# Substitutions in a nanobody against a cysteine-rich CPCC domain-containing protein

Target, a cysteine-rich CPCC domain-containing protein: MTTGASPCIVCRNLTVGVPGNHEICPVCGWQDDGGDYRDPDRYVGGPNHVTLREARQNYEEFGASERRRVDRVRPPLPEEVAPPQEQARAPVPAPEPSWLEFIDNPEIIRAVYGEQAVPELDGVTVREICWHWEGPSVLIRFDLPAYPDAPPQEWRESRFDTAQVELRLLGAAAALEAGQDCTPVGSIVLGKGSAAPVHVTLDAPRFRARVNARSAVVRAVTGYLRNEPHEE

Starting nanobody: EVQLVESGGGLVQPGGSLRLSCTTSTSLSNIFYNGWYRQAPGKQRELVASIFDTGSTNYADSMKGRFTISRDNARNTVFLEMNNLTTEDTAVYYCNAIVYRGVSQLEDYWGQGTQVTVSS

Folding the sequences together gives this model.
């Protein structure tokens, strides 16, 4: 019953013994390949020849994840049918980056990105780090690595190509190292700190920062034109 | 522009209590975050307590169990109740507000501060 059985991400029946081990669901034919299905419309390219969304639609329509699997599936056994509560809690891939869970107002970012996945903080360009003595707080201003697909109207009218975040770290203590001629393009990681609720690391060639803070807040999300277009 | 006015400071004996008030010129529904900070002479300003518009609170470790932050939306006022005060609590206490400015921006405001002195 509970021994090794997990819900299939397509049909939701308890048919997966070892997640990510290429097991084929006997009810719907989906092969659990351990792929990244957080975006159900993305074709992952493994042993399944359809997207997750297509597989789910196919199961509802003709009882299998793919037409080629129809002859190899069966109805779920009584013990494979998940309770309604378990079905509601079945894992659904969610395109949410890890750093947003440490932000006290993540909706300010989601409002700009809408249904598009908010980018991870790899390959960000750090524009400014400020220590505000009267707070104390640290502000990190950086460019996100991906621009929103449907940006706010003002950004579209200005033909901006870059989204910039001002991350404010409240009740903060920080250490910063910067070398001559550093290029602050790198990674920002937010996590739970040992000495504070939030710990932030920034790592880039010849540039690093470590910040402990009580809270992390997005102060602003702004658009701007980073790359000057060629005039023809 | 948002104005913040602190009150309720003063002289108190060790073991005593005070309640600080921060009255805002805008509705508290426009305020994402309120914080109480303090600064002793020659020391760095430090967070004492904070409260988000969700009602979630945060306290510095040394203040837990002694201090309570709260909001009164009807009076546009944020309170800090301070109990079991010691001389180490002597400082200027500042009210902070982080206010919504549109859908994608916040803005900070500070009060002028109110003096709390704990002495025998």
């Amino acid at each position: 019953m509970t021994t090794g059985a997990s819900p299939c991400i397509v049909c939701r029946n308890l048919t997966v013994g070892v997640p990510g081990n290429h097991e084929i669901c006997p009810v719907c034919g989906w092969q659990d390949d351990g792929g990244d299905y957080r975006d159900p419309d993305r074709y992952v390219g493994g042993p399944n020849h359809v997207t997750l969304r297509e597989a789910r639609q196919n199961y509802e329509e003709f009882g299998a994840s793919e037409r080629r699997r129809v002859d190899r599936v069966r109805p779920p056994l009584p013990e494979e049918v998940a309770p309604p509560q378990e079905q509601a809690r079945a894992p659904v891939p969610a395109p949410e980056p890890s750093w947003l869970e440490f932000i006290d107002n993540p909706e300010i970012i989601r409002a700009v990105y809408g249904e598009q996945a908010v980018p991870e903080l790899d390959g960000v360009t750090v524009r400014e780090i400020c220590w505000h003595w009267e707070g104390p707080s640290v502000l990190i201003r950086f460019d996100l690595p991906a621009y929103p697909d449907a940006p706010p109207q003002e950004w579209r009218e200005s033909r901006f190509d870059t989204a910039q975040v001002e991350l404010r770290l409240l009740g903060a203590a920080a250490a910063l190292e910067a070398g001559q001629d550093c290029t602050p393009v790198g990674s920002i990681v937010l996590g739970k700190g040992s000495a504070a609720p939030v710990h932030v690391t920034l790592d880039a060639p010849r540039f690093r920062a470590r910040v402990n803070a009580r809270s992390a807040v997005v102060r602003a999300v702004t658009g701007y034109l980073r790359n000057e277009p060629h005039e023809e | 522009e948002v104005q913040l006015v602190e009150s309720g400071g003063g002289l108190v004996q060790p073991g005593g209590s005070l309640r600080l008030s921060c009255t805002t010129s805008t509705s508290l529904s426009n305020i994402f975050y309120n914080g109480w900070y303090r600064q002793a002479p020659g020391k760095q300003r430090e967070l004492v307590a904070s409260i988000f518009d969700t009602g979630s609170t945060n306290y510095a470790d040394s203040m837990k169990g002694r201090f309570t932050i709260s909001r009164d939306n009807a009076r546009n006022t944020v309170f800090l109740e301070m109990n079991n005060l010691t001389t180490e609590d002597t400082a200027v206490y500042y009210c902070n507000a982080i206010v919504y400015r549109g859908v994608s921006q916040l803005e900070d405001y500070w009060g002028q501060g109110t003096q709390v002195t704990v002495s025998s």

The nanobody's CDR3 initially pairs backbone to backbone with the target strand bearing R219 and V221. CDR1 and CDR2 meet the target around D104, while the framework rests against the target's R214 and its W133–P136 loop.

Numbering is sequential along each chain, and every substitution is in the nanobody. All structures and effects on binding are judgments from a computer model, not measurements. Each step modifies the incumbent, the best design so far.

1. Binder S56, in CDR2, has no steady target contact. What does S56K do? It brings a predicted gain and joins the incumbent. The lysine forms a salt bridge with target D104, probably because it has the reach and positive charge that serine lacks. Binder F52 also gains contact with target S215.

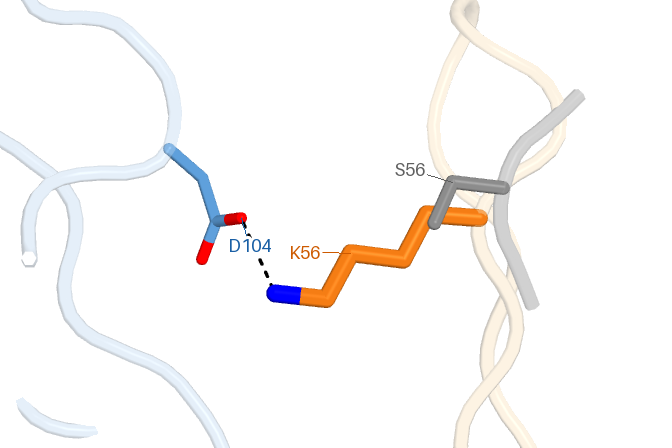
S56K is shown with the old side chain gray, the new one orange and target D104 blue. These views use one predicted model apiece and draw its polar contacts as dashes; the description keeps to bonds found in a majority of the models.

2. Binder K56 now pairs with target D104. How does K56V fare? The predicted loss is large, with no reliable placement of the nanobody, so lysine stays. Valine cannot make the salt bridge, but neither could serine, so its branched, nonpolar shape may carry a further cost.

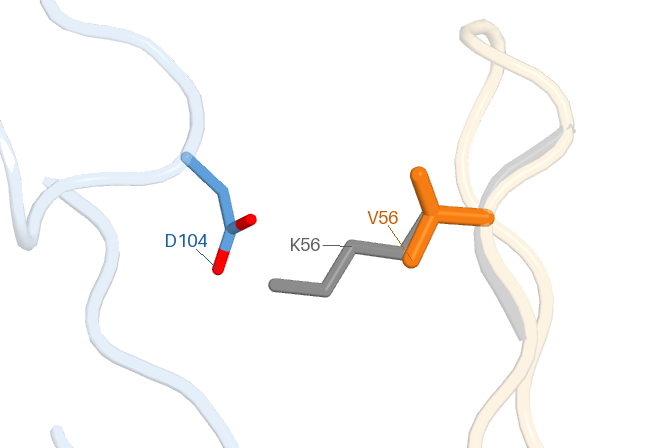
K56V is laid onto the earlier pose beside target D104.

3. In CDR2, N58 hydrogen-bonds to target S215; in CDR3, S104 and L106 pair with the backbone of target V221 and R219. What follows from N58T, S104D and L106Q? The set is expected to reduce affinity sharply and is dropped. No dependable complex emerges. Added charge and polarity along the paired strand may be to blame, though no substitution is isolated.

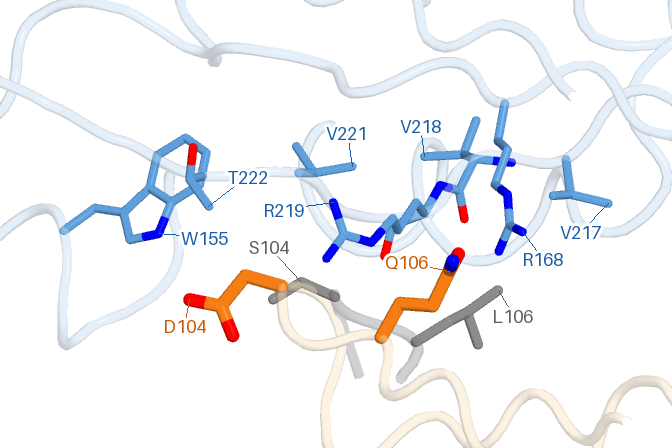
L106Q and S104D are overlaid on the earlier pose near target W155, R219 and V221.

4. Binder L106 lies against target R219 as well as bonding to its backbone. What happens with L106F alone? A large predicted loss keeps leucine in place. The docking becomes uncertain, perhaps because a rigid ring is harder to accommodate beside the strand.

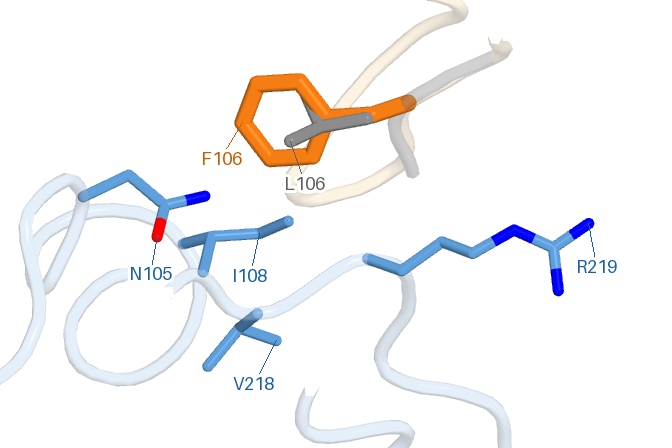
L106F is placed on the earlier pose among target N105, I108, V218 and R219.

5. Binder S104 touches target V221 and hydrogen-bonds to its backbone. What is the effect of S104L? It is expected to enhance affinity greatly and is carried forward. Leucine preserves the backbone pairing and reaches target V112 and W155, likely burying a hydrophobic patch that serine could not cover.

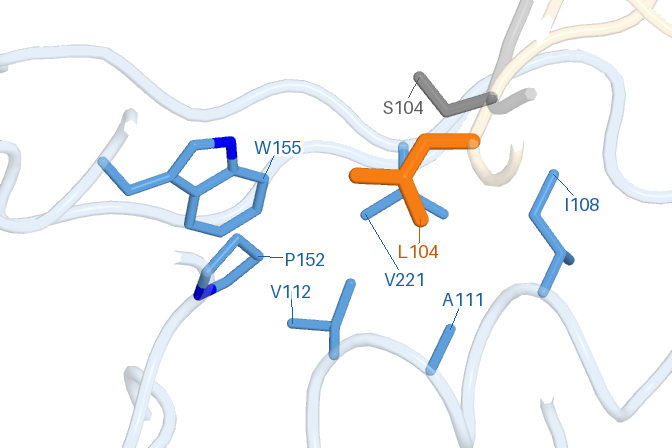
S104L appears with target V112, W155 and V221.

6. In CDR1, F32 contacts target D104, N105 and V217; in CDR3, V103 grazes target I108 and A111, and binder Q105 rests on target A220. How do F32L, V103P and Q105R fare? They yield a predicted gain, and all enter the incumbent. Leucine retains target N105 and V217, while proline meets target V44 and bonds backbone to backbone with G46. Arginine sits near the like charge of target R219. Proline's new contacts may help, but the credit cannot be divided.

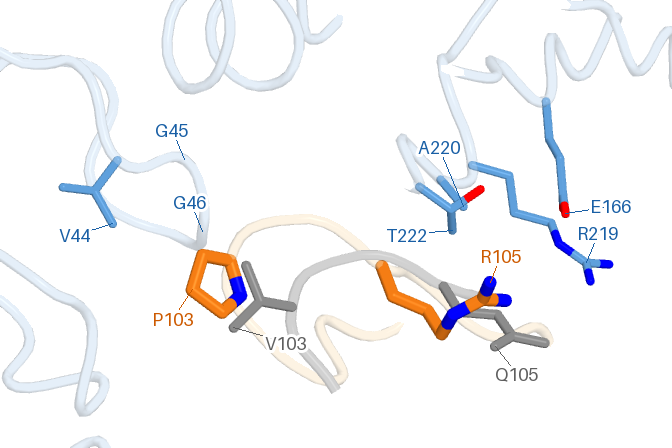
V103P and Q105R are shown with target V44, G46, R219 and A220.

7. Binder Y100, in CDR3, lies over target G46 and P47. What does Y100L do? It is expected to reduce affinity, so tyrosine remains. The nanobody shifts and leucine finds no steady partner, suggesting that tyrosine's flat ring fits this loop better.

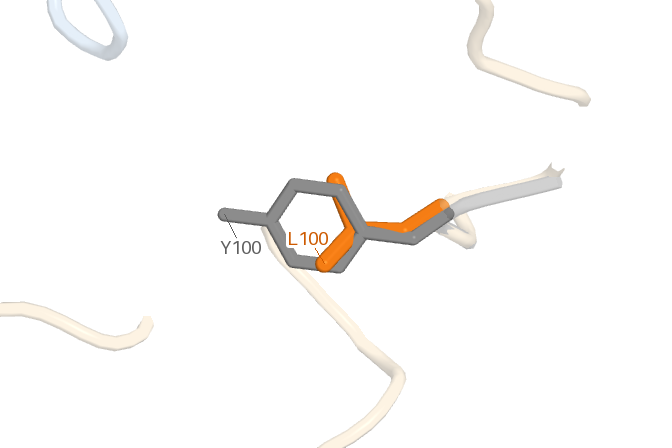
Y100L is shown with the old binder laid onto the new pose and no target residue near enough to draw.

8. Binder L104 covers target V112 and W155, while binder R105 and L106 adjoin target R219. What comes of L104V, R105G and L106M? The result is a large predicted loss, and the incumbent stands. In a shifted complex, methionine still holds target R219, but valine and glycine only brush the strand. Lost hydrophobic contact and a floppier backbone are both plausible causes.

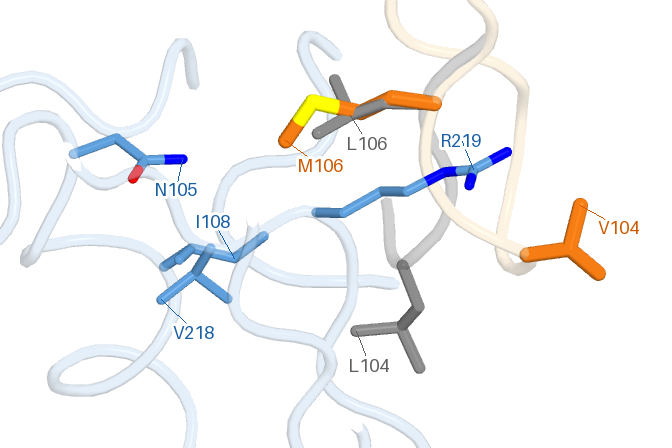
L104V and L106M appear near target I108 and R219, with the old binder laid onto the new pose.

9. In CDR1, S29 contacts target I24 and Q31; in CDR2, D53 bonds to target H49 and forms a salt bridge with R68; binder L106 pairs with target R219. What about S29P, D53S and L106V? Predicted affinity is essentially unchanged, and none is adopted. The nanobody moves, proline makes only glancing contact and serine has no steady partner, while valine keeps the strand pairing. New contacts from binder N30 to target D71, R72 and R74 may compensate.

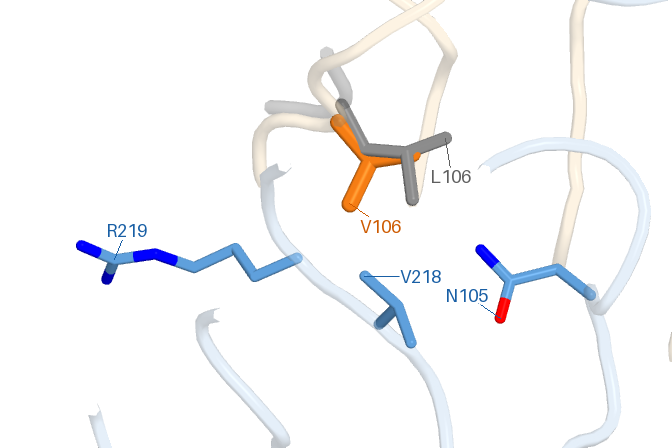
L106V is shown by target N105, V218 and R219, with the old binder laid onto the new pose.

10. Binder F52, in CDR2, sits against target D104, S215 and V217. How does F52R fare? It is rejected with a large predicted loss. Arginine forms a salt bridge with target D104, but binder K56 loses its own and the complex shifts. The substitution seems to trade one bridge for another while sacrificing aromatic packing.

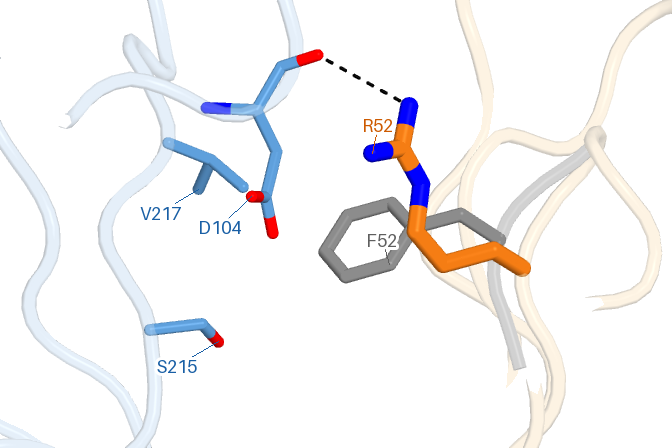
F52R appears with target D104, S215 and V217.

11. Binder L32 touches target N105 and V217, CDR2's T54 skims target H49 and R68, and binder Y100 covers target G46 and P47. What do L32V, T54Y and Y100L produce? A predicted loss leaves the incumbent in place. With the nanobody repositioned, its Y54 hydrogen-bonds to target D104, but the other two residues disengage. Y100L was unfavorable alone and could account for the result.

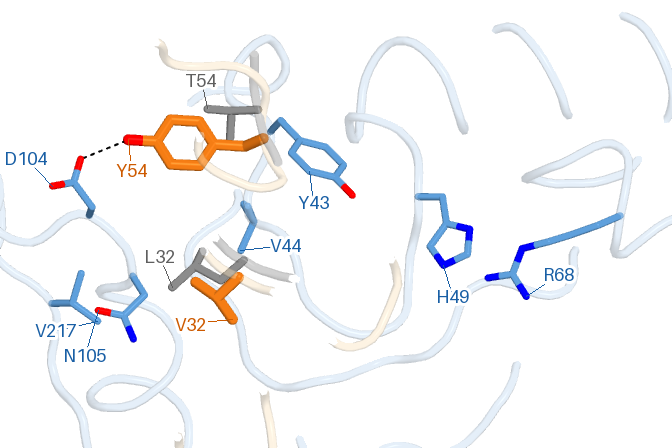
T54Y and L32V are shown with target H49, R68, D104, N105 and V217.

12. Binder D108, in CDR3, makes a salt bridge with target R168. What follows from D108R? It is expected to reduce affinity severely, so aspartate is retained. No trustworthy binding arrangement is found, probably because reversing the charge turns attraction into repulsion.

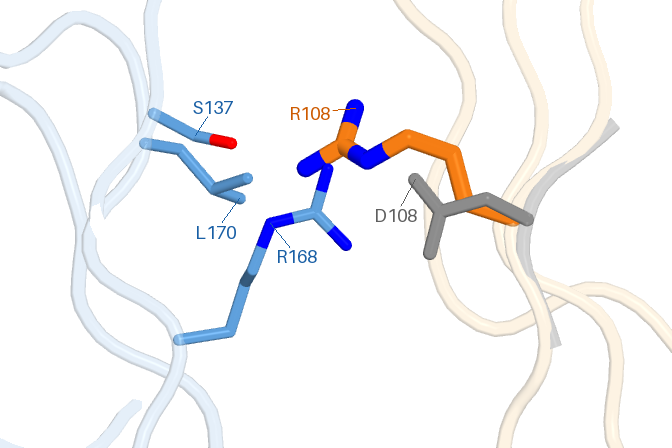
D108R is overlaid on the earlier pose near target S137, R168 and L170.

13. Binder Y33, in CDR1, leans on target L170. What does Y33M change? Predicted binding stays about level, and the incumbent keeps tyrosine. Methionine touches the same leucine, suggesting that either side chain supplies enough nonpolar surface. Elsewhere, some contacts are gained and others lost.

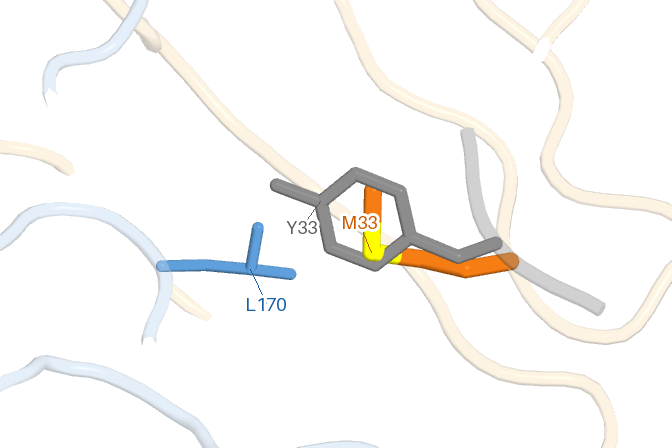
Y33M is shown beside target L170.

14. Binder Y33, Y100 and L106 meet target L170, G46–P47 and R219, respectively. How do Y33T, Y100Q and L106F fare? They bring a large predicted loss and are discarded. Threonine and glutamine make no lasting contact, while phenylalanine keeps the strand pairing and touches target I108. The missing contacts may matter, though L106F alone was also costly in an earlier design.

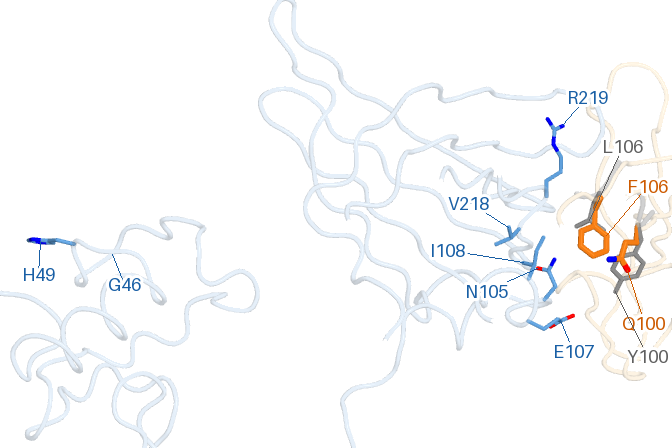
L106F and Y100Q appear with target G46, I108 and R219.

15. Binder F52 contacts target D104, S215 and V217; binder Y100 lies on target G46 and P47; binder L104 covers target V112 and W155. What happens with F52E, Y100W and L104I? The trio is expected to reduce affinity greatly and is set aside. The complex shifts, isoleucine keeps leucine's contacts, and tryptophan moves to target N105, E107 and I108. Glutamate lies close to target D104, making charge repulsion a likely contributor.

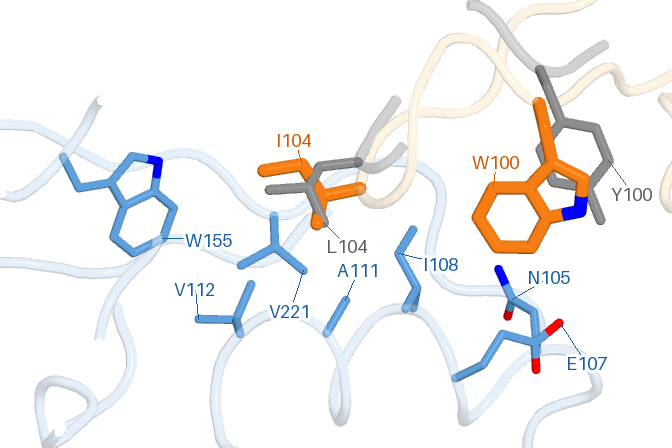
L104I and Y100W are shown with target N105, E107, I108, V112 and W155.

16. In CDR1, N30 hydrogen-bonds to target H22 and Q31, while binder Y100 and P103 hold the target's V44–P47 loop. What results from N30H, Y100I and P103M? The step gives a predicted loss and is not kept. None of the new residues engages the target steadily, so the cost may be shared.

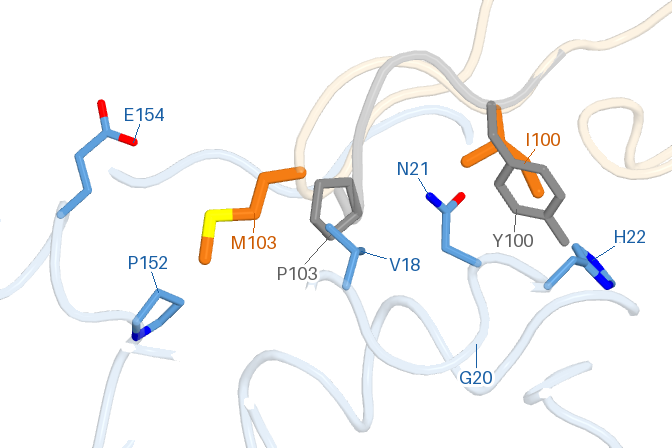
P103M and Y100I appear near target H22, P152 and E154, with the old binder laid onto the new pose.

The best design comes from step 6. It carries F32L, S56K, V103P, S104L and Q105R, for a large predicted gain over the start.

Final nanobody: EVQLVESGGGLVQPGGSLRLSCTTSTSLSNILYNGWYRQAPGKQRELVASIFDTGKTNYADSMKGRFTISRDNARNTVFLEMNNLTTEDTAVYYCNAIVYRGPLRLEDYWGQGTQVTVSS

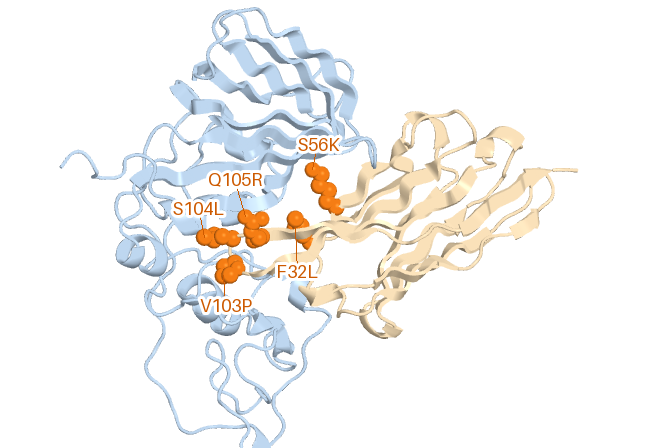
The final complex shows the target in pale blue, the binder in pale orange and the side chains changed from the start as orange spheres.

Against this target, the predictions favor a CDR3 paired with the backbone of target R219 and V221, with leucine at binder position 104 reaching target V112 and W155. They also favor complementary charges: binder K56 for target D104, and binder D108 for target R168. Binder F52 and Y100 supply aromatic packing that no tested replacement matched. Binder P103 is modelled against target V44 and G46, though its benefit was never isolated.

Methionine appears tolerated at binder position 33, as does valine at 106 in one combination. The predictions argue against charged residues at binder position 52, valine at 56, leucine at 100, phenylalanine at 106 and a reversed charge at 108.